Reshaping a minibinder against an RNA 2',3'-cyclic phosphodiesterase

The target is an RNA 2',3'-cyclic phosphodiesterase from Jeotgalibacillus, or possibly one domain of it: MQLEALEMSNPHYFIAAELPADVKEKIEKQKKQWSEKFKFKQWTHMEDLHITLAFLGAADEKEIEQYQRYLKEKIPELPAADLVIERTDYFGREANPRIFWIGPKDELGLQTLYNLVQQIVAKAGGTTEKRPYRPHITLAKKWIGNETFQLPESIQAIDFTVSSVALYRIHPAESPKYEVVARFMMQQ

The starting binder has 64 residues: DDEFDFELDDFDDSDDQRELYYYFQKFYQYYPDNKDLYAVYYALREGKISPEQALDILDDIFYP

Modelled complex:
């Protein structure tokens, strides 16, 4: 509803590292426990859990074809990345955050993949990310509790391998709202 | 010239409106050609959406 009030000319997209199904299930288990305690307006659907590598915004068919071409060429050249998710954090204000998320303590395994995807965005004529890179998995958006948010100290560590990258289309009125347009497997 | 003309006294002291000011100031600098920023700004100015609705839309666009 809210996005439909805007005259948006093109669909919106992003590029992300995909999470294995068992990792999504582990995150969902903890997320359900937190959702009984924390009052956020929106909780990310289990199927929408991911680690964003590039924000693309609105893009036309030609731009999307270019992203897919470079991703297809380059992603298979990178080895899979091993990650440990254990950090909790937020974006926005500490007392009433806009976004509650989990992520790795260090991003060394993701940094090469992130840099490659940003180079692909630039090569395809897109605008590269200017914000500091902060790899994360969004759990919830918009605190709506009357009390001060109390950030959990951590999540029980989840070890997994990132082995694929996907180009996603956003369907704002749906849940789950992210559609895989194309998937690109990293080097085995 | 498509710069946003925001001043702090154009906003109430609500957290939503202060966050919108930050969005329009900072994200315009990051993404000066992004049409979503302008679409949200004008919808807000025209009263089609509330400050809370604008923040929800911007969060969904820039933090997928």
């Amino acid at each position: 509803m809210q996005l439909e009030a805007l005259e948006m000319s093109n669909p919106h997209y992003f590029i992300a590292a995909e999470l294995p199904a068992d990792v999504k299930e582990k995150i969902e288990k903890q997320k359900k426990q937190w959702s009984e305690k924390f009052k956020f307006k929106q909780w990310t659907h289990m199927e929408d859990l991911h680690i964003t590598l590039a924000f693309l915004g609105a893009a036309d068919e030609k731009e999307i074809e270019q992203y897919q071409r470079y991703l297809k060429e380059k992603i298979p050249e990178l080895p899979a990345a091993d990650l440990v998710i254990e950090r909790t954090d937020y974006f926005g204000r500490e007392a009433n955050p806009r976004i509650f998320w989990i992520g790795p303590k260090d991003e060394l395994g993701l940094q090469t993949l992130y840099n490659l995807v940003q180079q692909i965005v630039a090569k395809a004529g897109g605008t590269t990310e200017k914000r500091p890179y902060r790899p994360h998995i969004t759990l919830a958006k918009k605190w709506i509790g009357n009390e001060t948010f109390q950030l959990p100290e951590s999540i029980q560590a989840i070890d997994f391998t990132v082995s694929s990258v996907a180009l996603y289309r956003i369907h704002p009125a749906e849940s789950p709202k992210y559609e895989v347009v194309a998937r690109f497997m990293m080097q085995q | 010239d498509d710069e946003f003309d925001f001043e702090l006294d154009d906003f109430d002291d609500s957290d939503d409106q202060r966050e919108l000011y930050y969005y329009f100031q900072k994200f315009y600098q990051y993404y000066p050609d992004n049409k979503d920023l302008y679409a949200v700004y004008y919808a807000l100015r025209e009263g089609k959406i509330s400050p809370e609705q604008a923040l929800d839309i911007l969060d969904d666009i820039f933090y997928p």

The site mixes positive charge (target Lys41, Arg93, Arg98, Arg131, Lys141 and Lys142) with nonpolar surface (target Leu6, Phe14, Phe55, Phe91 and Ile99). The binder meets it with three helices and adjoining loops. Every structure and outcome here is predicted, not measured. Each variant is made from, and compared with, the best design so far, called the reference. Replacements are always in the binder.

1. With valine in place of Asp59, the binder is predicted to gain affinity over the starting design. This helix 3 position gives up a salt bridge to target Arg98 and a backbone hydrogen bond to target Lys141, and instead packs against target Arg98 and Ile99. Although salt bridges also rearrange elsewhere, the likely lesson is that a small nonpolar group suits the space beside isoleucine and arginine's hydrocarbon stem. This variant becomes the reference.

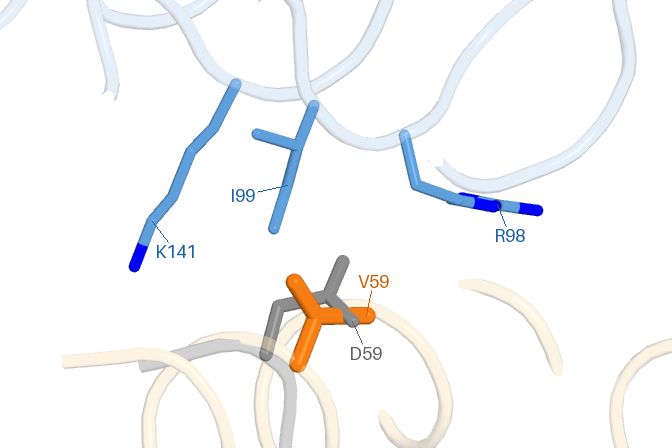
Valine in place of Asp59 near target Arg98, Ile99 and Lys141, with the old side chain gray, the new one orange and target residues blue. In every panel, a dashed line is a polar contact in that particular model; the text goes by what most predictions agree on, which may be fewer bonds.

2. Threonine in place of Tyr30, valine of Tyr31, lysine of Phe62 and leucine of Pro64 together rank far below the reference for predicted binding. No reliable pose emerges. In the reference, binder Tyr30 lies against target Lys130 and Arg131, while the other replaced residues gather on target Phe55. Losing these rings plausibly dismantles that packing, though no single replacement can be blamed.

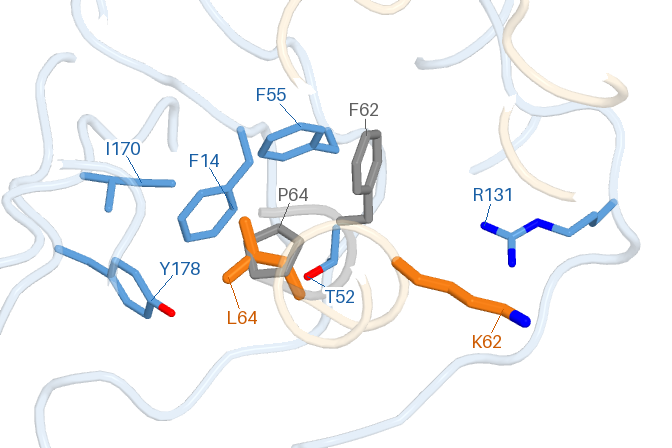
Leucine in place of Pro64 and lysine of Phe62, with target Phe14, Thr52, Phe55 and Arg131.

3. Glutamate in place of Asp5, tyrosine of Glu19, aspartate of Tyr31 and tyrosine of Phe62 send predicted affinity sharply down. The pose is too uncertain to read new contacts. One suspect is binder position 31, where a short acid would struggle to reproduce tyrosine's packing on target Phe55 and hydrogen bonds to Glu129 and Arg131. The reference stands.

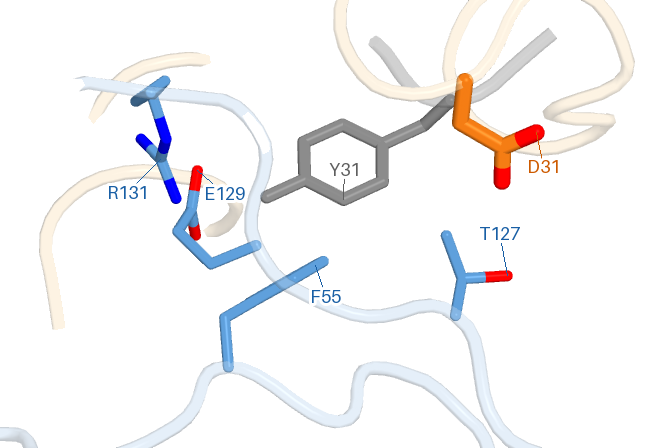
Aspartate in place of Tyr31, laid onto the earlier pose, with target Phe55, Thr127, Glu129 and Arg131.

4. The variant with glutamate in place of Asp16, Tyr22 and Lys26, and tyrosine in place of Glu19, is expected to bind more tightly than the reference. On helix 1, position 19 trades salt bridges to target Arg93 and Arg98 for ring packing on Gly92 and those arginines, plus hydrogen bonds to the target backbone at Arg93 and Asn96. Binder Glu22 now pairs with target Arg93, and binder Tyr23 packs against target Arg98. Added packing with charge pairing retained may explain the gain. The whole set is carried forward.

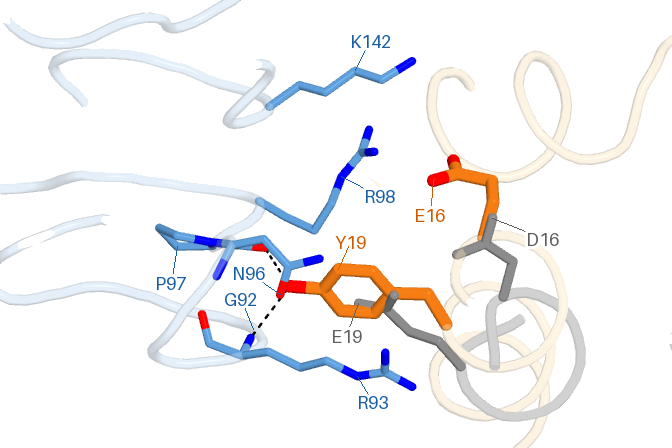
Tyrosine in place of Glu19 and glutamate of Asp16, with target Gly92, Arg93, Asn96 and Arg98.

5. With tryptophan in place of Tyr19, glycine of Glu26, glutamate of Asp56 and histidine of Phe62, the binder shows a large predicted loss in affinity. The pose shifts, Trp19 finds no lasting partner, and His62 rests on target Arg131 instead of Phe55. Binder Asp15 and Glu22 also lose their salt bridges to target Arg93. New packing by binder Leu8 apparently cannot compensate, and the variant is dropped.

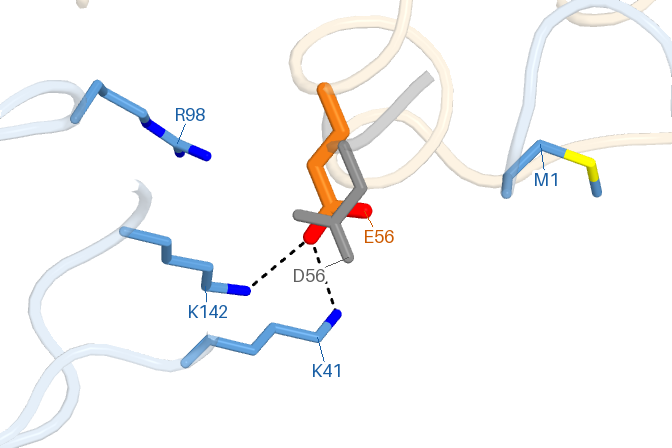
Glutamate in place of Asp56, with target Lys41, Arg98 and Lys142.

6. Benchmarked against the reference, glutamate in place of Arg18, leucine of Phe27, aspartate of Tyr31 and tyrosine of Phe62 rank far lower for computed binding. Binder Asp31 only grazes target Thr127, losing tyrosine's hydrogen bonds, and neither it nor Tyr62 packs against target Phe55. Positions 18 and 27 have little contact to lose, so suspicion falls on the pair of replacements shared with variant 3.

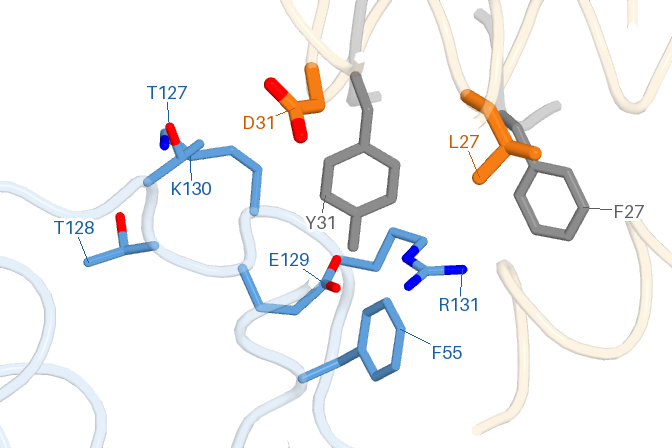
Aspartate in place of Tyr31 and leucine of Phe27, with target Phe55, Thr127, Glu129 and Arg131.

7. For glutamate in place of Asp15, leucine of Asp36, valine of Ile49 and aspartate of Glu52, modelled affinity is steeply down, with no dependable pose. Leucine's side chain cannot make the hydrogen bond from binder Asp36 to target His12. The acid swaps keep their charge but alter their reach toward target Arg93 and Lys142. Either effect could contribute.

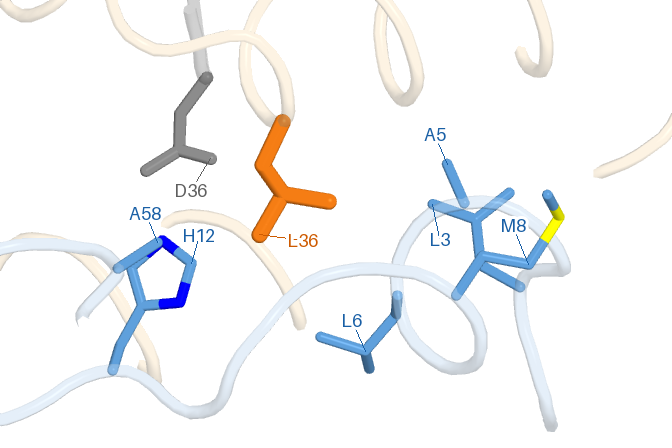
Leucine in place of Asp36, with target Leu6, Met8 and His12.

8. The variant with glutamine in place of Tyr30 is predicted to bind less tightly than the reference. The helix 1 tyrosine packs along target Lys130 and Arg131; glutamine instead contacts Glu129 and Lys130 and hydrogen bonds to the target backbone at Thr128 and Lys130. Binder Glu26 gains a salt bridge to target Arg131, while binder Tyr19 and Glu22 lose contacts. A broad ring against long basic side chains seems worth more here than the new polar bonds, and Tyr30 stays.

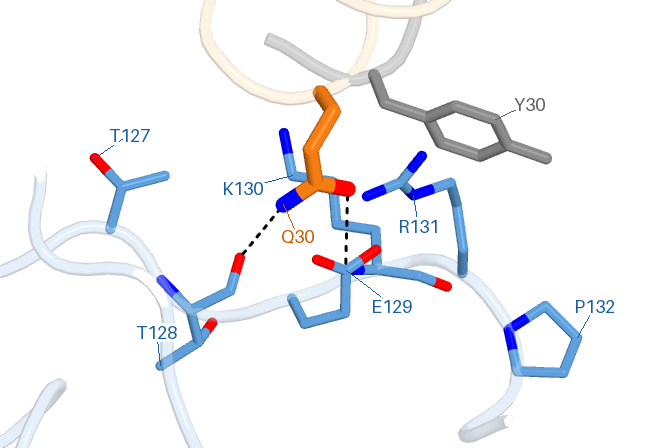
Glutamine in place of Tyr30, with target Thr128, Glu129, Lys130 and Arg131.

9. With glycine in place of Glu22, phenylalanine of Tyr30, lysine of Leu55 and histidine of Tyr63, the binder suffers a large loss in expected affinity. It cannot be placed reliably, so explanations are tentative. Lysine would bring positive charge to where leucine rests on target Arg98, glycine removes the acid paired with target Arg93, and histidine offers less nonpolar surface to target Phe91 and Ile99.

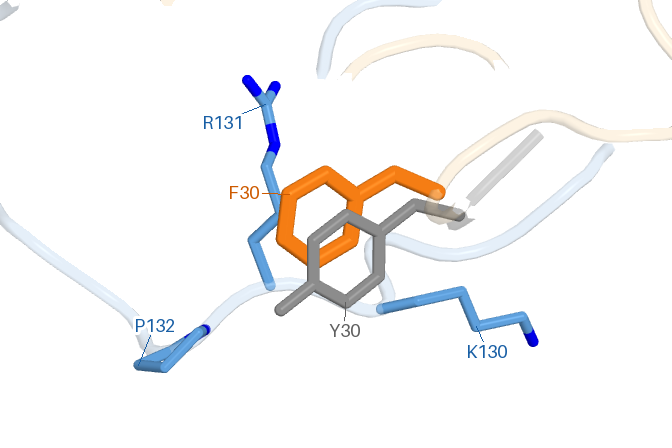
Phenylalanine in place of Tyr30, laid onto the earlier pose, with target Lys130, Arg131 and Pro132.

10. Glutamine in place of Tyr30 and Glu52, aspartate of Val59 and lysine of Phe62 rank far beneath the reference for predicted binding. The pose is unresolved. This set repeats the unfavorable replacement of variant 8 and reverses the favorable one of variant 1. It also removes an acid paired with target Lys142 and a ring on target Phe55, probably compounding the damage.

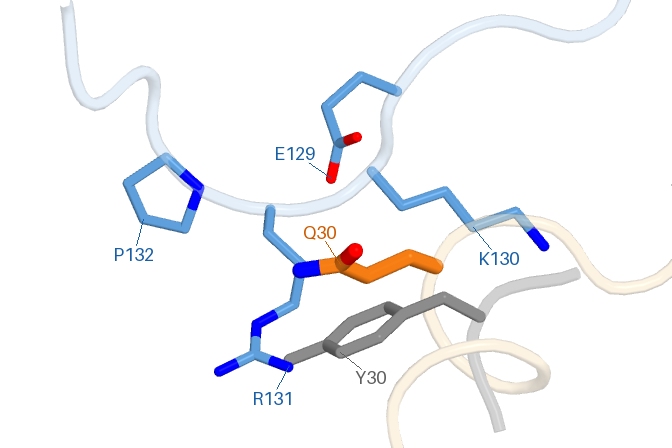
Glutamine in place of Tyr30, with target Glu129, Lys130, Arg131 and Pro132.

11. Glutamate in place of Arg18 and Asp56, leucine of Phe24 and lysine of Arg45 move predicted affinity up. On helix 3, Glu56 keeps aspartate's salt bridges to target Lys41 and Lys142 and adds packing on Lys41, while binder Glu52 takes over the bridge to target Arg98. The other replaced positions make little or no contact. Longer reach may help, as may a more negative binder facing a basic site, but neither is isolated, and Glu56 and Glu18 also occur in variants 5 and 6, respectively. This becomes the reference.

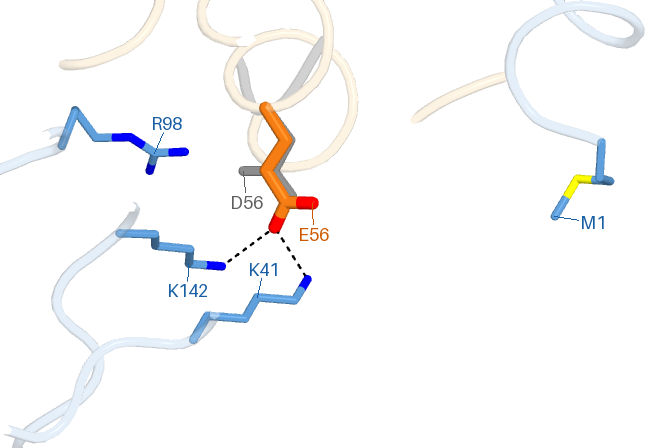
Glutamate in place of Asp56, with target Met1, Lys41, Arg98 and Lys142.

12. With glutamate in place of Ala39, tyrosine of Leu55, histidine of Val59 and glutamine of Asp60, the binder shows a large computed loss in affinity and no trustworthy pose. Bulkier rings at 55 and 59 might crowd target Arg98, Ile99 and Lys141, where leucine and valine fit. Neutral glutamine also cannot keep the salt bridge from binder Asp60 to target Lys141.

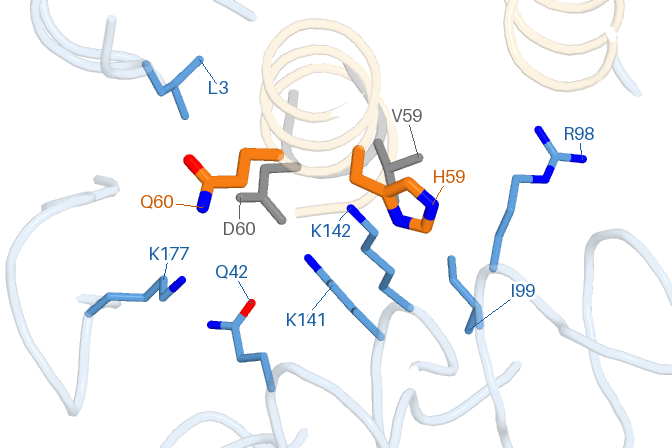
Histidine in place of Val59 and glutamine of Asp60, with target Arg98, Ile99 and Lys141.

13. Set against the reference, lysine in place of Ala39, aspartate of Ile49 and Leu55, and phenylalanine of Asp60 rank far lower for modelled binding. Placement is again uncertain. Charges replace the nonpolar side chains resting on target Leu6 and Arg98, while a ring replaces the acid paired with target Lys141. The pattern suggests that where an acid sits matters, even on a basic surface.

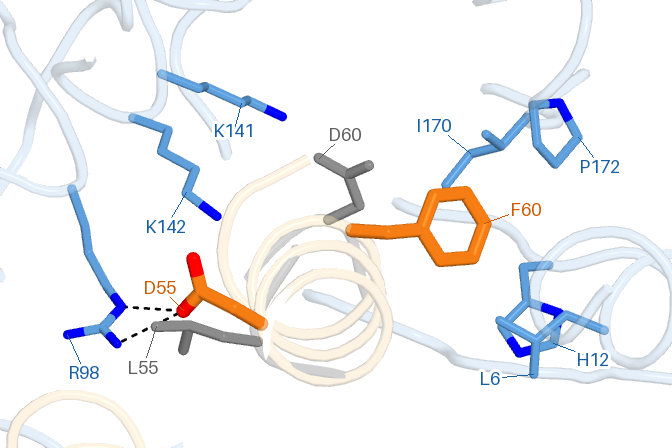
Phenylalanine in place of Asp60 and aspartate of Leu55, with target Arg98, Lys141 and Lys142.

14. Leucine in place of Ile57 leaves predicted affinity essentially flat. This helix 3 residue still packs against target Leu6 and now reaches Met1 and Leu3 as well. The similar nonpolar side chains appear interchangeable here, a reminder that extra contacts need not bring a gain. The reference keeps Ile57.

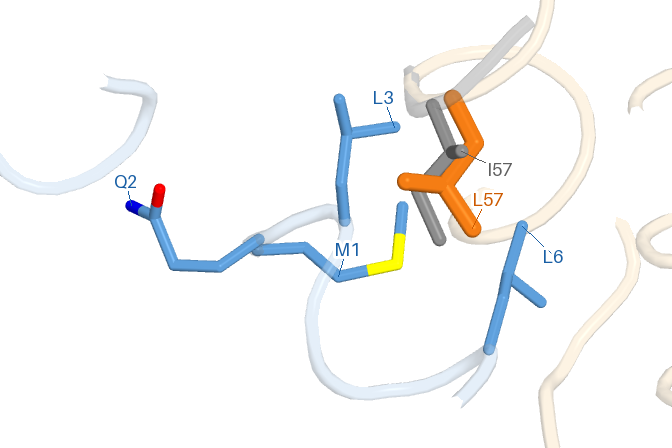
Leucine in place of Ile57, with target Met1, Gln2, Leu3 and Leu6.

15. The variant with phenylalanine in place of Asp36 is expected to bind less tightly than the reference. From helix 2, the ring packs against target Leu6 and His12, but the hydrogen bond to His12 and contact with Met8 disappear. Binder Ile57 also loses its packing on target Leu6. A small hydrogen-bonding group seems preferable here, consistent with variant 7, and Asp36 stays.

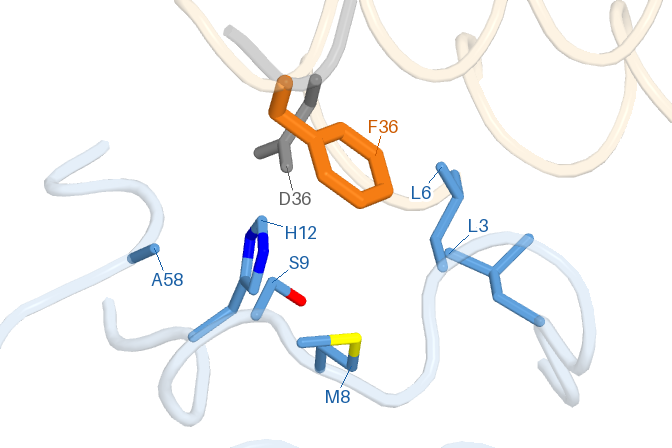
Phenylalanine in place of Asp36, with target Leu6, Met8 and His12.

16. With aspartate in place of Glu18, methionine of Lys48, tryptophan of Ile49 and glutamine of Glu52, the binder is predicted to lose affinity relative to the reference. Gln52 lacks glutamate's salt bridges to target Arg98 and Lys142. Trp49 merely brushes target Gln2, and neither it nor binder Ile57 packs against target Leu6. Either loss could matter, whereas positions 18 and 48 hardly engage the target before or after.

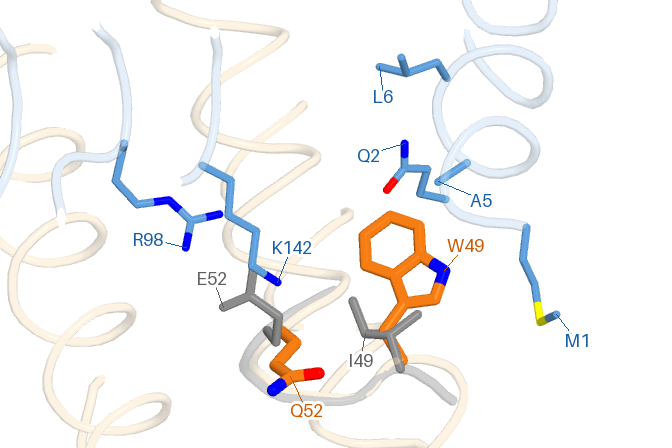
Tryptophan in place of Ile49 and glutamine of Glu52, with target Gln2, Leu6, Arg98 and Lys142.

The best design is variant 11, which also carries the replacements of variants 1 and 4. Its interface is confidently modelled, and it ranks far above the start for predicted binding.

Its sequence is: DDEFDFELDDFDDSDEQEYLYEYLQEFYQYYPDNKDLYAVYYALKEGKISPEQALEILVDIFYP

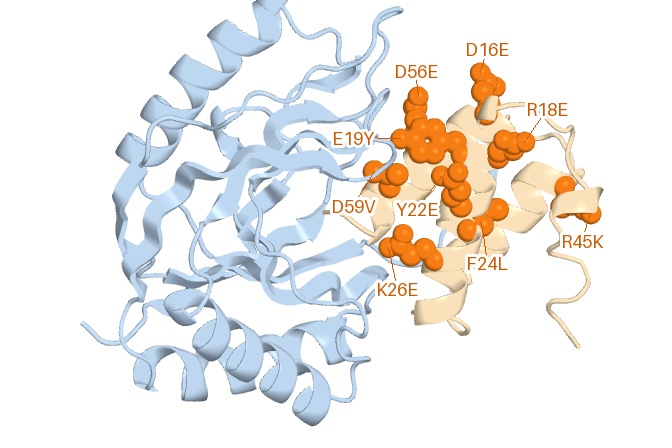
The whole final complex, with the target pale blue, the binder pale orange and side chains that differ from the start as orange spheres.

The predictions favor a binder that offers this target's basic residues both acids and packing surface. Binder Asp15 and Glu22 pair with target Arg93, while binder Glu52, Glu56 and Asp60 serve the cluster of target Lys41, Arg98, Lys141 and Lys142. Binder Tyr19 and Leu55 lie against target Arg98. Single replacements give the clearest preferences: valine over aspartate at 59 beside target Ile99, tyrosine over glutamine at 30 along target Lys130 and Arg131, and aspartate over phenylalanine at 36 by target His12. Near target Leu6, position 57 accepts isoleucine or leucine.

The predictions also favor keeping binder Tyr31, Phe62 and Pro64 around target Phe55, and binder Tyr63 on target Phe91 and Ile99. Every variant altering one of these fares far worse, although always alongside other replacements. On similarly combined evidence, they argue against neutralizing binder Glu52 or Asp60, and against putting charges or bulky rings at binder positions 49, 55 and 59.